# Designing a minibinder for a Nostocales thylakoid-associated protein

An arginine is the most distinctive residue of this site on the target, a thylakoid-associated protein from Nostocales. It sits beside a patch of aromatic side chains and meets the starting binder through both a salt bridge and backbone hydrogen bonds.

Target sequence, possibly one domain of the protein: MTEQELLEAMKLTIIARDWQGYLSFRRQLIALDPKFQSKMRAFYEELSDADLIAYADYFGFDQKLPNHIKEYLKIKEKAKQEERERLAQERTSAWETTIQSSKPILRKPSKD

Starting design, a 63-residue minibinder: SRRRRRRRLYRRIKRILRRAKREGKSVDDVIREIAKDEELGPYFDYIMFAEGPEARELERLMA

Structure prediction before any mutation:
């Protein structure tokens, strides 16, 4: 594949959220042109916000992103943290309910 | 945290560049090393495109 064909294929893998395909084409691009980064300006400039968000989320960074995308990632991370905390509270409450329910075997229930 | 992991990549690249400068490695060899690391590479590709304080710091380290 030519360099331009590899860059186009890499863009299509991002659209498809196919990260293993992305890395596979990227390996081929490195082998073809070890200095390929200098040719990626159009590649990044043509990504939609959604595609850039997905790229940054998968590869685990928030540096140098446009401010509106950084803000979206902050809100997303906060929501994930709140959901993790909510699920942990539900698991604790379910455990406490299970313990409370088993008390009738050993002693009288506290109060309905 | 996820945020702490996201900043880890920049610190790893800085360590690689500082080490390479101390060891007298060529800039091209260092760039190839970073590019081949599939955790660092996609991040590095983006940072160098974005041009800003981080890219300027990395370029200074490579000089």
């Amino acid at each position: 594949m030519t360099e331009q064909e590899l860059l186009e294929a890499m863009k299509l893998t991002i659209i498809a959220r196919d990260w293993q395909g992305y890395l596979s084409f990227r390996r081929q691009l490195i082998a073809l042109d070890p200095k390929f980064q200098s040719k990626m300006r159009a590649f990044y400039e043509e990504l939609s916000d959604a595609d850039l968000i997905a790229y940054a989320d998968y590869f685990g960074f928030d540096q140098k992103l446009p401010n509106h995308i950084k803000e979206y990632l902050k809100i997303k991370e906060k929501a994930k943290q709140e959901e993790r905390e909510r699920l942990a509270q539900e698991r604790t409450s379910a455990w406490e309910t299970t313990i409370q329910s088993s008390k009738p075997i050993l002693r009288k229930p506290s109060k309905d | 945290s996820r945020r702490r992991r996201r900043r880890r990549l920049y610190r790893r690249i800085k360590r690689i560049l500082r080490r390479a400068k101390r060891e007298g490695k060529s800039v091209d060899d260092v760039i190839r090393e970073i590019a081949k690391d599939e955790e660092l590479g996609p991040y590095f590709d983006y940072i160098m495109f974005a041009e800003g304080p981080e890219a300027r710091e990395l370029e200074r380290l490579m000089a």

Every structure and outcome here is computed, and none comes from measurement.

The arginine is target Arg26. It pairs with binder Asp45 and hydrogen bonds to the backbone of binder Ala35 and Gly41. From the binder's third helix, Tyr46 reaches target Tyr44, Leu52, Tyr55 and Phe61, while the first and second helices supply flanking contacts. Each candidate makes replacements in the working design, meaning the best binder so far.

## The third helix and its neighbours

The candidate with P42V, F49L and E54W is inferior to the start by the score. Binder Val42 reaches target Phe61 but gives up the proline's contact with target Arg26. Binder Leu49 stays against target Tyr44, trading Arg41 for Met40 and Leu52, and the new tryptophan finds no steady partner. The whole binder also moves, so no single replacement can be blamed, and none is kept.

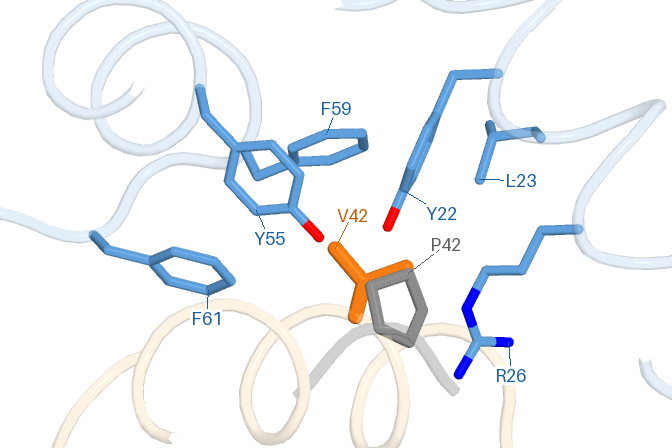
P42V is shown near target Arg26, Tyr55, Phe59 and Phe61, with the old side chain gray, the new one orange and the target's residues blue. Throughout, dashed lines are the polar contacts of just the one model drawn; the text goes by what most predictions agree on, which may be fewer bonds.

Y46P, F49Y and A50L together are expected to reduce affinity greatly. Binder Tyr46 and Phe49 both lie against target Tyr44 in the start, whereas this candidate cannot be placed reliably on the target. Proline removes a central aromatic ring and a backbone hydrogen bond donor within a helix, which is a plausible cause, though not an isolated one.

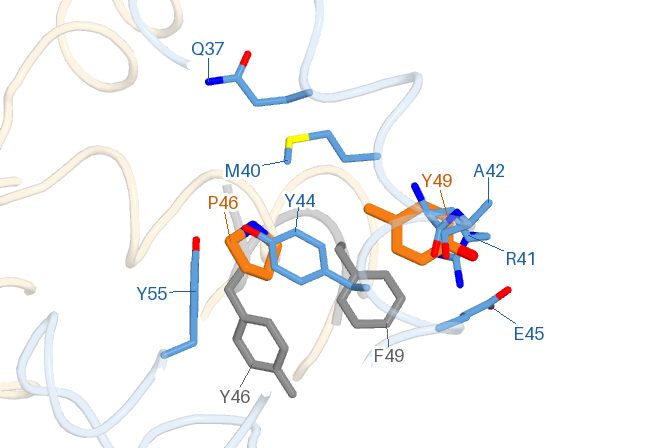
Y46P and F49Y are laid onto the earlier design's pose, near target Met40, Arg41, Tyr44 and Tyr55.

With V27I and R32H, both in the second helix, the candidate is predicted to bind more tightly. Binder position 27 has no steady target contact before or after. Binder Arg32 rests against target Pro34, while the histidine only grazes target Ile30. These contacts do not explain the gain. Both replacements enter the working design.

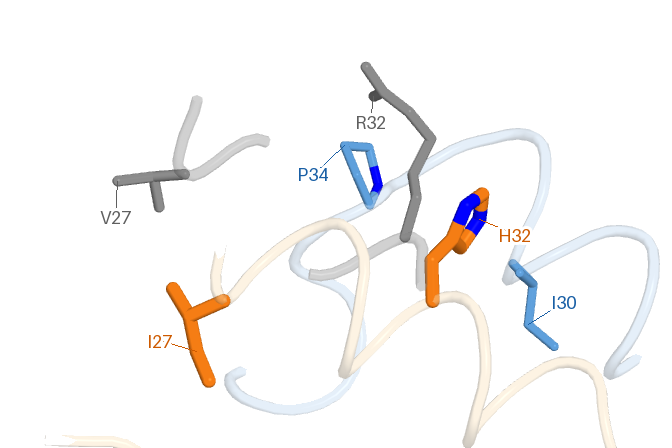
R32H and V27I are shown with target Ile30 and Pro34.

## The flanking contacts and the aromatic patch

Combining R6E, D28N and F44G gives a candidate that is far inferior by the score. Binder position 6 moves from target Asp62 to Phe61 and Lys64. Neutral binder Asn28 loses the salt bridge to target Lys35, and glycine leaves nothing where binder Phe44 met target Gln37. Glycine may also loosen the third helix, and the binder settles in a different position.

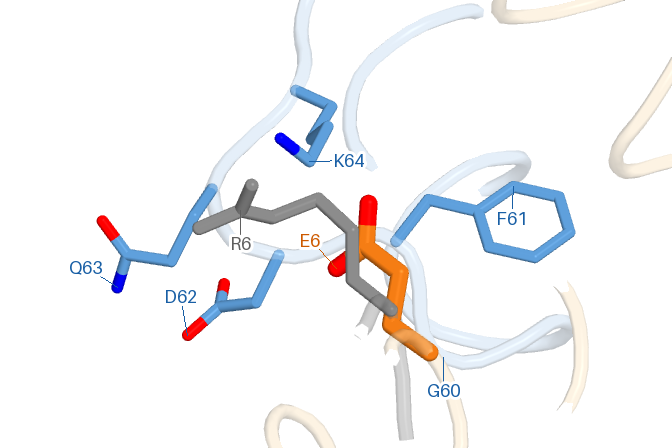
R6E is shown beside the target loop from Gly60 to Lys64.

The candidate carrying D28N, Y43W and F49K is predicted to bind much more weakly. In the working design, these positions supply the salt bridge to target Lys35, a ring against target Phe61, and another against target Arg41, Tyr44 and Glu45. No dependable complex emerges after the change. A lysine may be poorly suited beside the target's arginine, but its effect cannot be separated from the others.

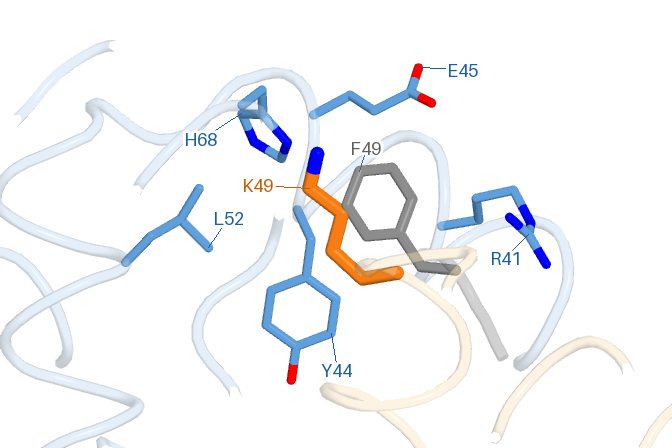
F49K is shown with target Arg41, Tyr44, Glu45, Leu52 and His68.

R6K, H32R and G52E are expected to reduce affinity sharply. Binder position 6 leaves target Asp62 and only brushes target Lys64 and Pro66, as does the new glutamate in the binder's loop. The restored binder Arg32 lightly meets target Ile30 and Pro34. Packing against target Arg26, Arg27 and Phe36 is lost elsewhere, which may outweigh the new hydrogen bonds from binder Arg2 and Asp45.

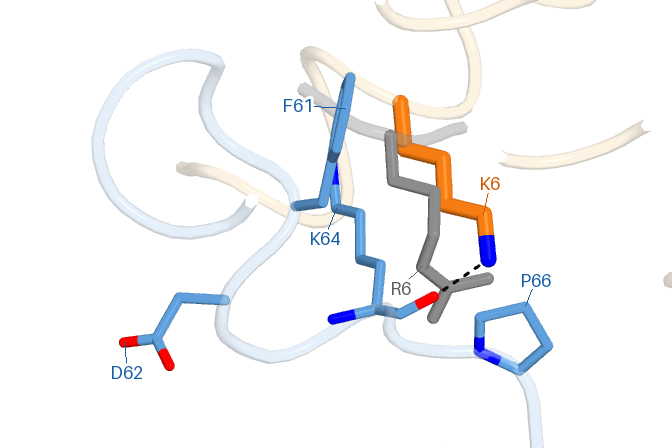
R6K is shown with target Phe61, Asp62, Lys64 and Pro66.

A candidate with K36L, Y43V and Y46W is far inferior by the score. Locally, the changes look reasonable: binder Leu36 sits more firmly on target Ile30, binder Val43 still meets target Phe61, and binder Trp46 adds target Tyr55 to the tyrosine's partners. However, the backbone hydrogen bond to target Tyr44 disappears, along with packing of binder Glu38 against target Leu23 and binder Pro42 against target Arg26. Which replacement does the harm is unresolved.

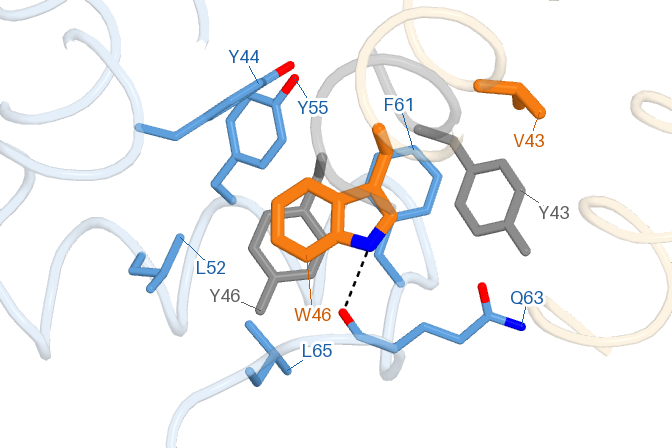
Y46W and Y43V are shown among target Tyr44, Leu52, Tyr55 and Phe61.

With A35R and E51I, binding is predicted to be much weaker, and the binder's placement becomes uncertain. Binder Ala35 lies against target Phe36 with its backbone bonded to target Arg26, so an arginine here probably brings both crowding and charge repulsion. Isoleucine also cannot form the salt bridge that binder Glu51 makes with target Arg41.

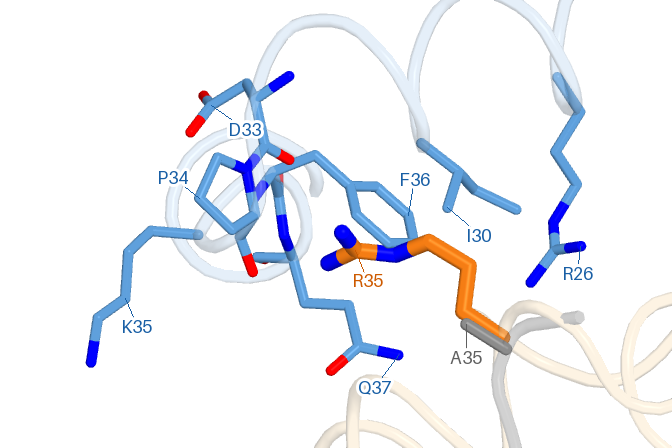
A35R is laid onto the earlier design's pose, near target Arg26, Ile30 and Phe36.

The pair R6F and P53V is inferior by the score. Binder Phe6 lies along target Gln63 and Lys64 instead of Asp62, while binder position 53 has no steady contact in either form. Binder Tyr46 gains target Tyr55 but loses target Tyr44, and binder Asp45 loses its hydrogen bond to target Gln37. The cost may therefore arise in the centre, away from either replacement.

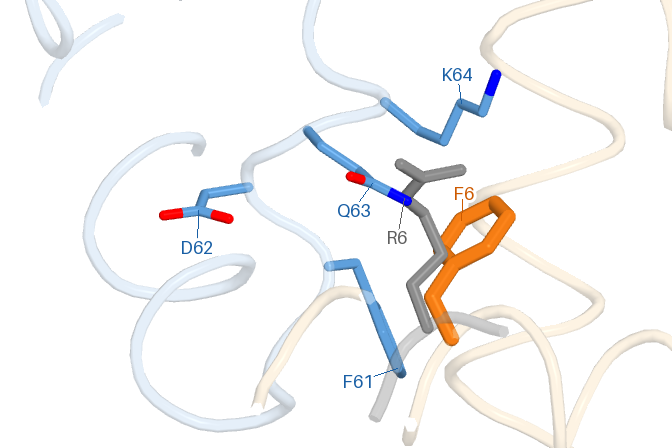
R6F is shown beside target Phe61, Asp62, Gln63 and Lys64.

## The C-terminal end of the third helix

F49P with R56M is expected to reduce affinity. Binder Pro49 meets target Met40 and Arg41, making a backbone hydrogen bond to the latter, but lacks the phenylalanine's contacts with target Tyr44 and Glu45. Binder position 56 stays out of steady contact. The binder shifts as well, perhaps because proline both removes the aromatic ring and strains the helix.

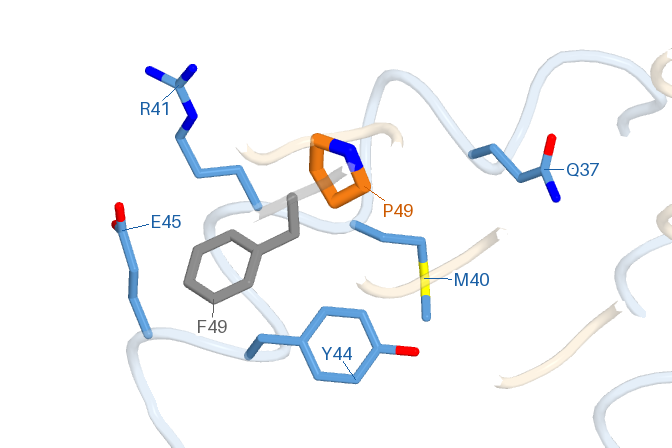
F49P is shown with target Gln37, Met40, Arg41, Tyr44 and Glu45.

The E38P and F49D candidate is predicted to bind far more weakly, and it yields no trustworthy bound arrangement. Proline cannot reproduce the salt bridge from binder Glu38 to target Arg27. Aspartate might seem a match for target Arg41, but it offers little of the nonpolar surface that binder Phe49 presents to target Tyr44. Either loss could matter.

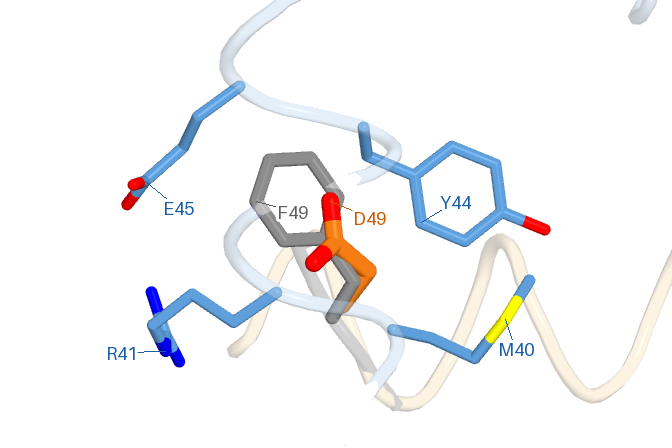
F49D is laid onto the earlier design's pose, beside target Met40, Arg41, Tyr44 and Glu45.

G41D and F49I make a candidate that is far inferior by the score. Its contacts cannot be assigned with confidence. Binder Gly41 offers its backbone to target Arg26, and there may be little room there for a side chain, even an acidic one. Branched isoleucine may also be a poor substitute for the flat ring of binder Phe49.

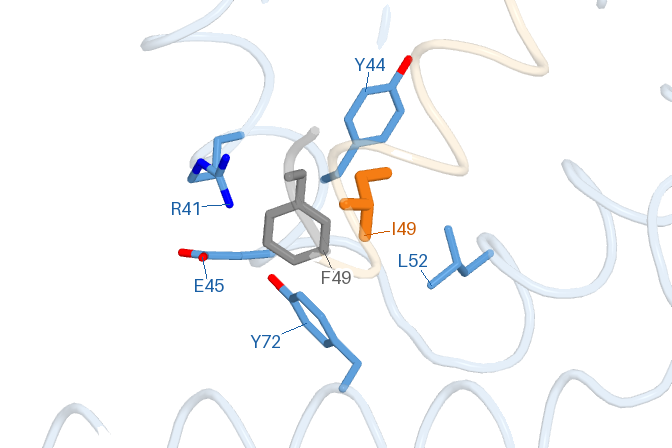
F49I is shown with target Arg41, Tyr44, Glu45, Leu52 and Tyr72.

R6W, F49Y and A50L are expected to enhance affinity, and all three join the working design. Binder Trp6 exchanges target Asp62 for Phe61, Gln63 and Lys64. Binder Tyr49 keeps a ring against target Arg41 and Tyr44, adds a backbone hydrogen bond to that arginine, and reaches target Leu52 and Pro66. Where alanine had no steady contact, binder Leu50 covers target Lys64, Leu65 and Pro66.

Broader packing on this target loop probably explains the gain. F49Y and A50L also appear in the much poorer Y46P candidate, which casts further suspicion on that proline, although binder position 6 and the second helix differ too.

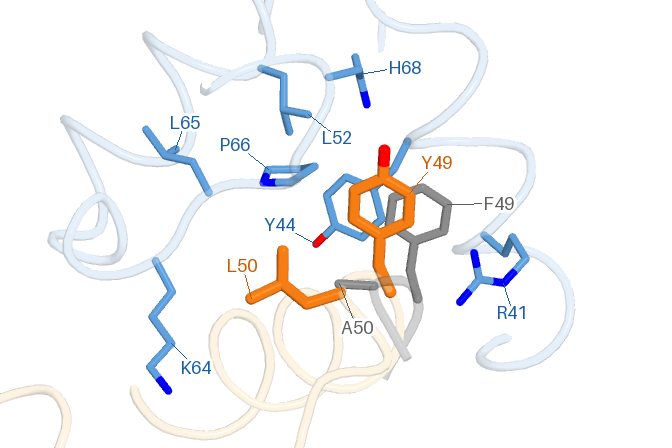
F49Y and A50L are shown with target Arg41, Tyr44, Leu52 and the loop from Lys64 to Pro66.

## The charged rim

The candidate with R2Y and R5L is predicted to bind much more weakly. In the working design, binder Arg2 forms salt bridges with target Asp57 and Asp62, and binder Arg5 hydrogen bonds to the backbone of target Phe59. Neither replacement holds a steady contact, the binder moves, and its Trp6 comes off the target loop. The arginines appear to tether the first helix to this acidic edge.

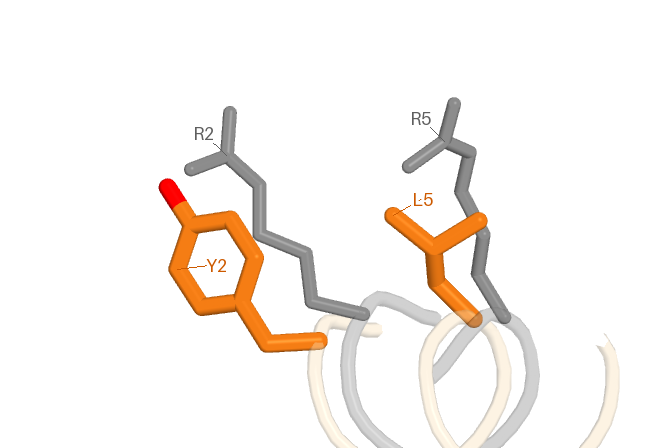
R2Y and R5L are shown with the old binder laid onto the new pose, where no target residue is close enough to be drawn.

R3Q together with E51L is far inferior by the score. Binder Gln3 lacks the arginine's contact with target Gln63, and binder Leu51 loses both the packing and the salt bridge with target Arg41. As the binder repositions, its Arg2 and Arg5 lose their hydrogen bonds to the target backbone. This result and the E51I candidate suggest that the acid matters, though neither tests it alone.

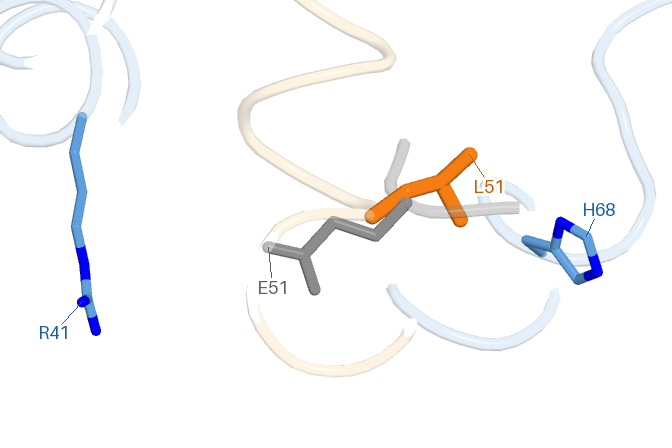
E51L is shown with target Arg41 and His68.

## The centre of the interface

With P42I and Y46W, the candidate is predicted to bind more tightly, and both replacements are kept. Binder Ile42 retains the proline's contacts with target Arg26, Phe59 and Phe61 and adds target Leu23. Binder Trp46 preserves the hydrogen bond to the backbone of target Lys64, while its larger ring gains target Tyr44, Leu52, Leu65 and Pro66. Fuller occupation of this hydrophobic patch is the likely benefit.

Context seems to matter, since Y46W and the similar P42V each appear in an earlier, inferior candidate. Those carry different accompanying replacements, and both lose the packing between binder position 42 and target Arg26.

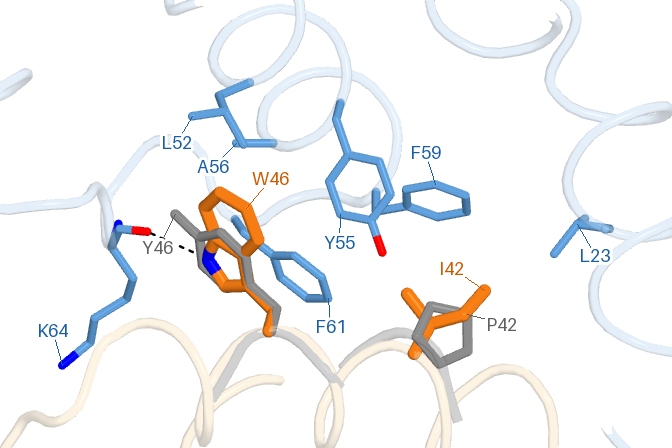
Y46W and P42I are shown among target Leu23, Leu52, Tyr55, Phe59, Phe61 and Lys64.

## The whole interface

The best design carries R6W, V27I, R32H, P42I, Y46W, F49Y and A50L. It is far superior to the start by the score, and its interface is predicted with confidence.

Final sequence: SRRRRWRRLYRRIKRILRRAKREGKSIDDVIHEIAKDEELGIYFDWIMYLEGPEARELERLMA

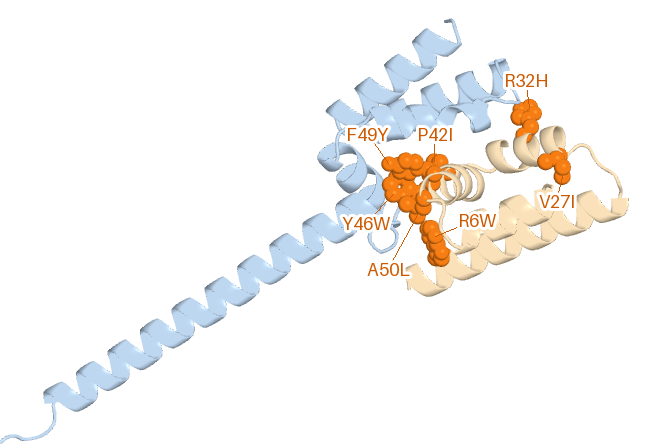
The whole final complex is shown with the target pale blue, the binder pale orange and the side chains that differ from the start as orange spheres.

The predictions favor a binder whose third helix presents a broad hydrophobic face: isoleucine at 42, aromatic rings at 43, 46 and 49, and leucine at 50. These cover target Tyr44, Leu52, Tyr55, Phe61 and the loop through Pro66, with binder Trp6 alongside. Around target Arg26, they favor keeping small residues at binder positions 35 and 41 and an aspartate at 45. At the rim, they favor binder arginines at 2 and 5, and acids at 28, 38 and 51 facing target Lys35, Arg27 and Arg41 respectively.

Because the replacements come in groups, each preference is an inference. On that basis, the predictions favor avoiding a nonaromatic residue at binder position 49, new prolines or glycines in the third helix, and neutral side chains in place of the rim's salt bridges.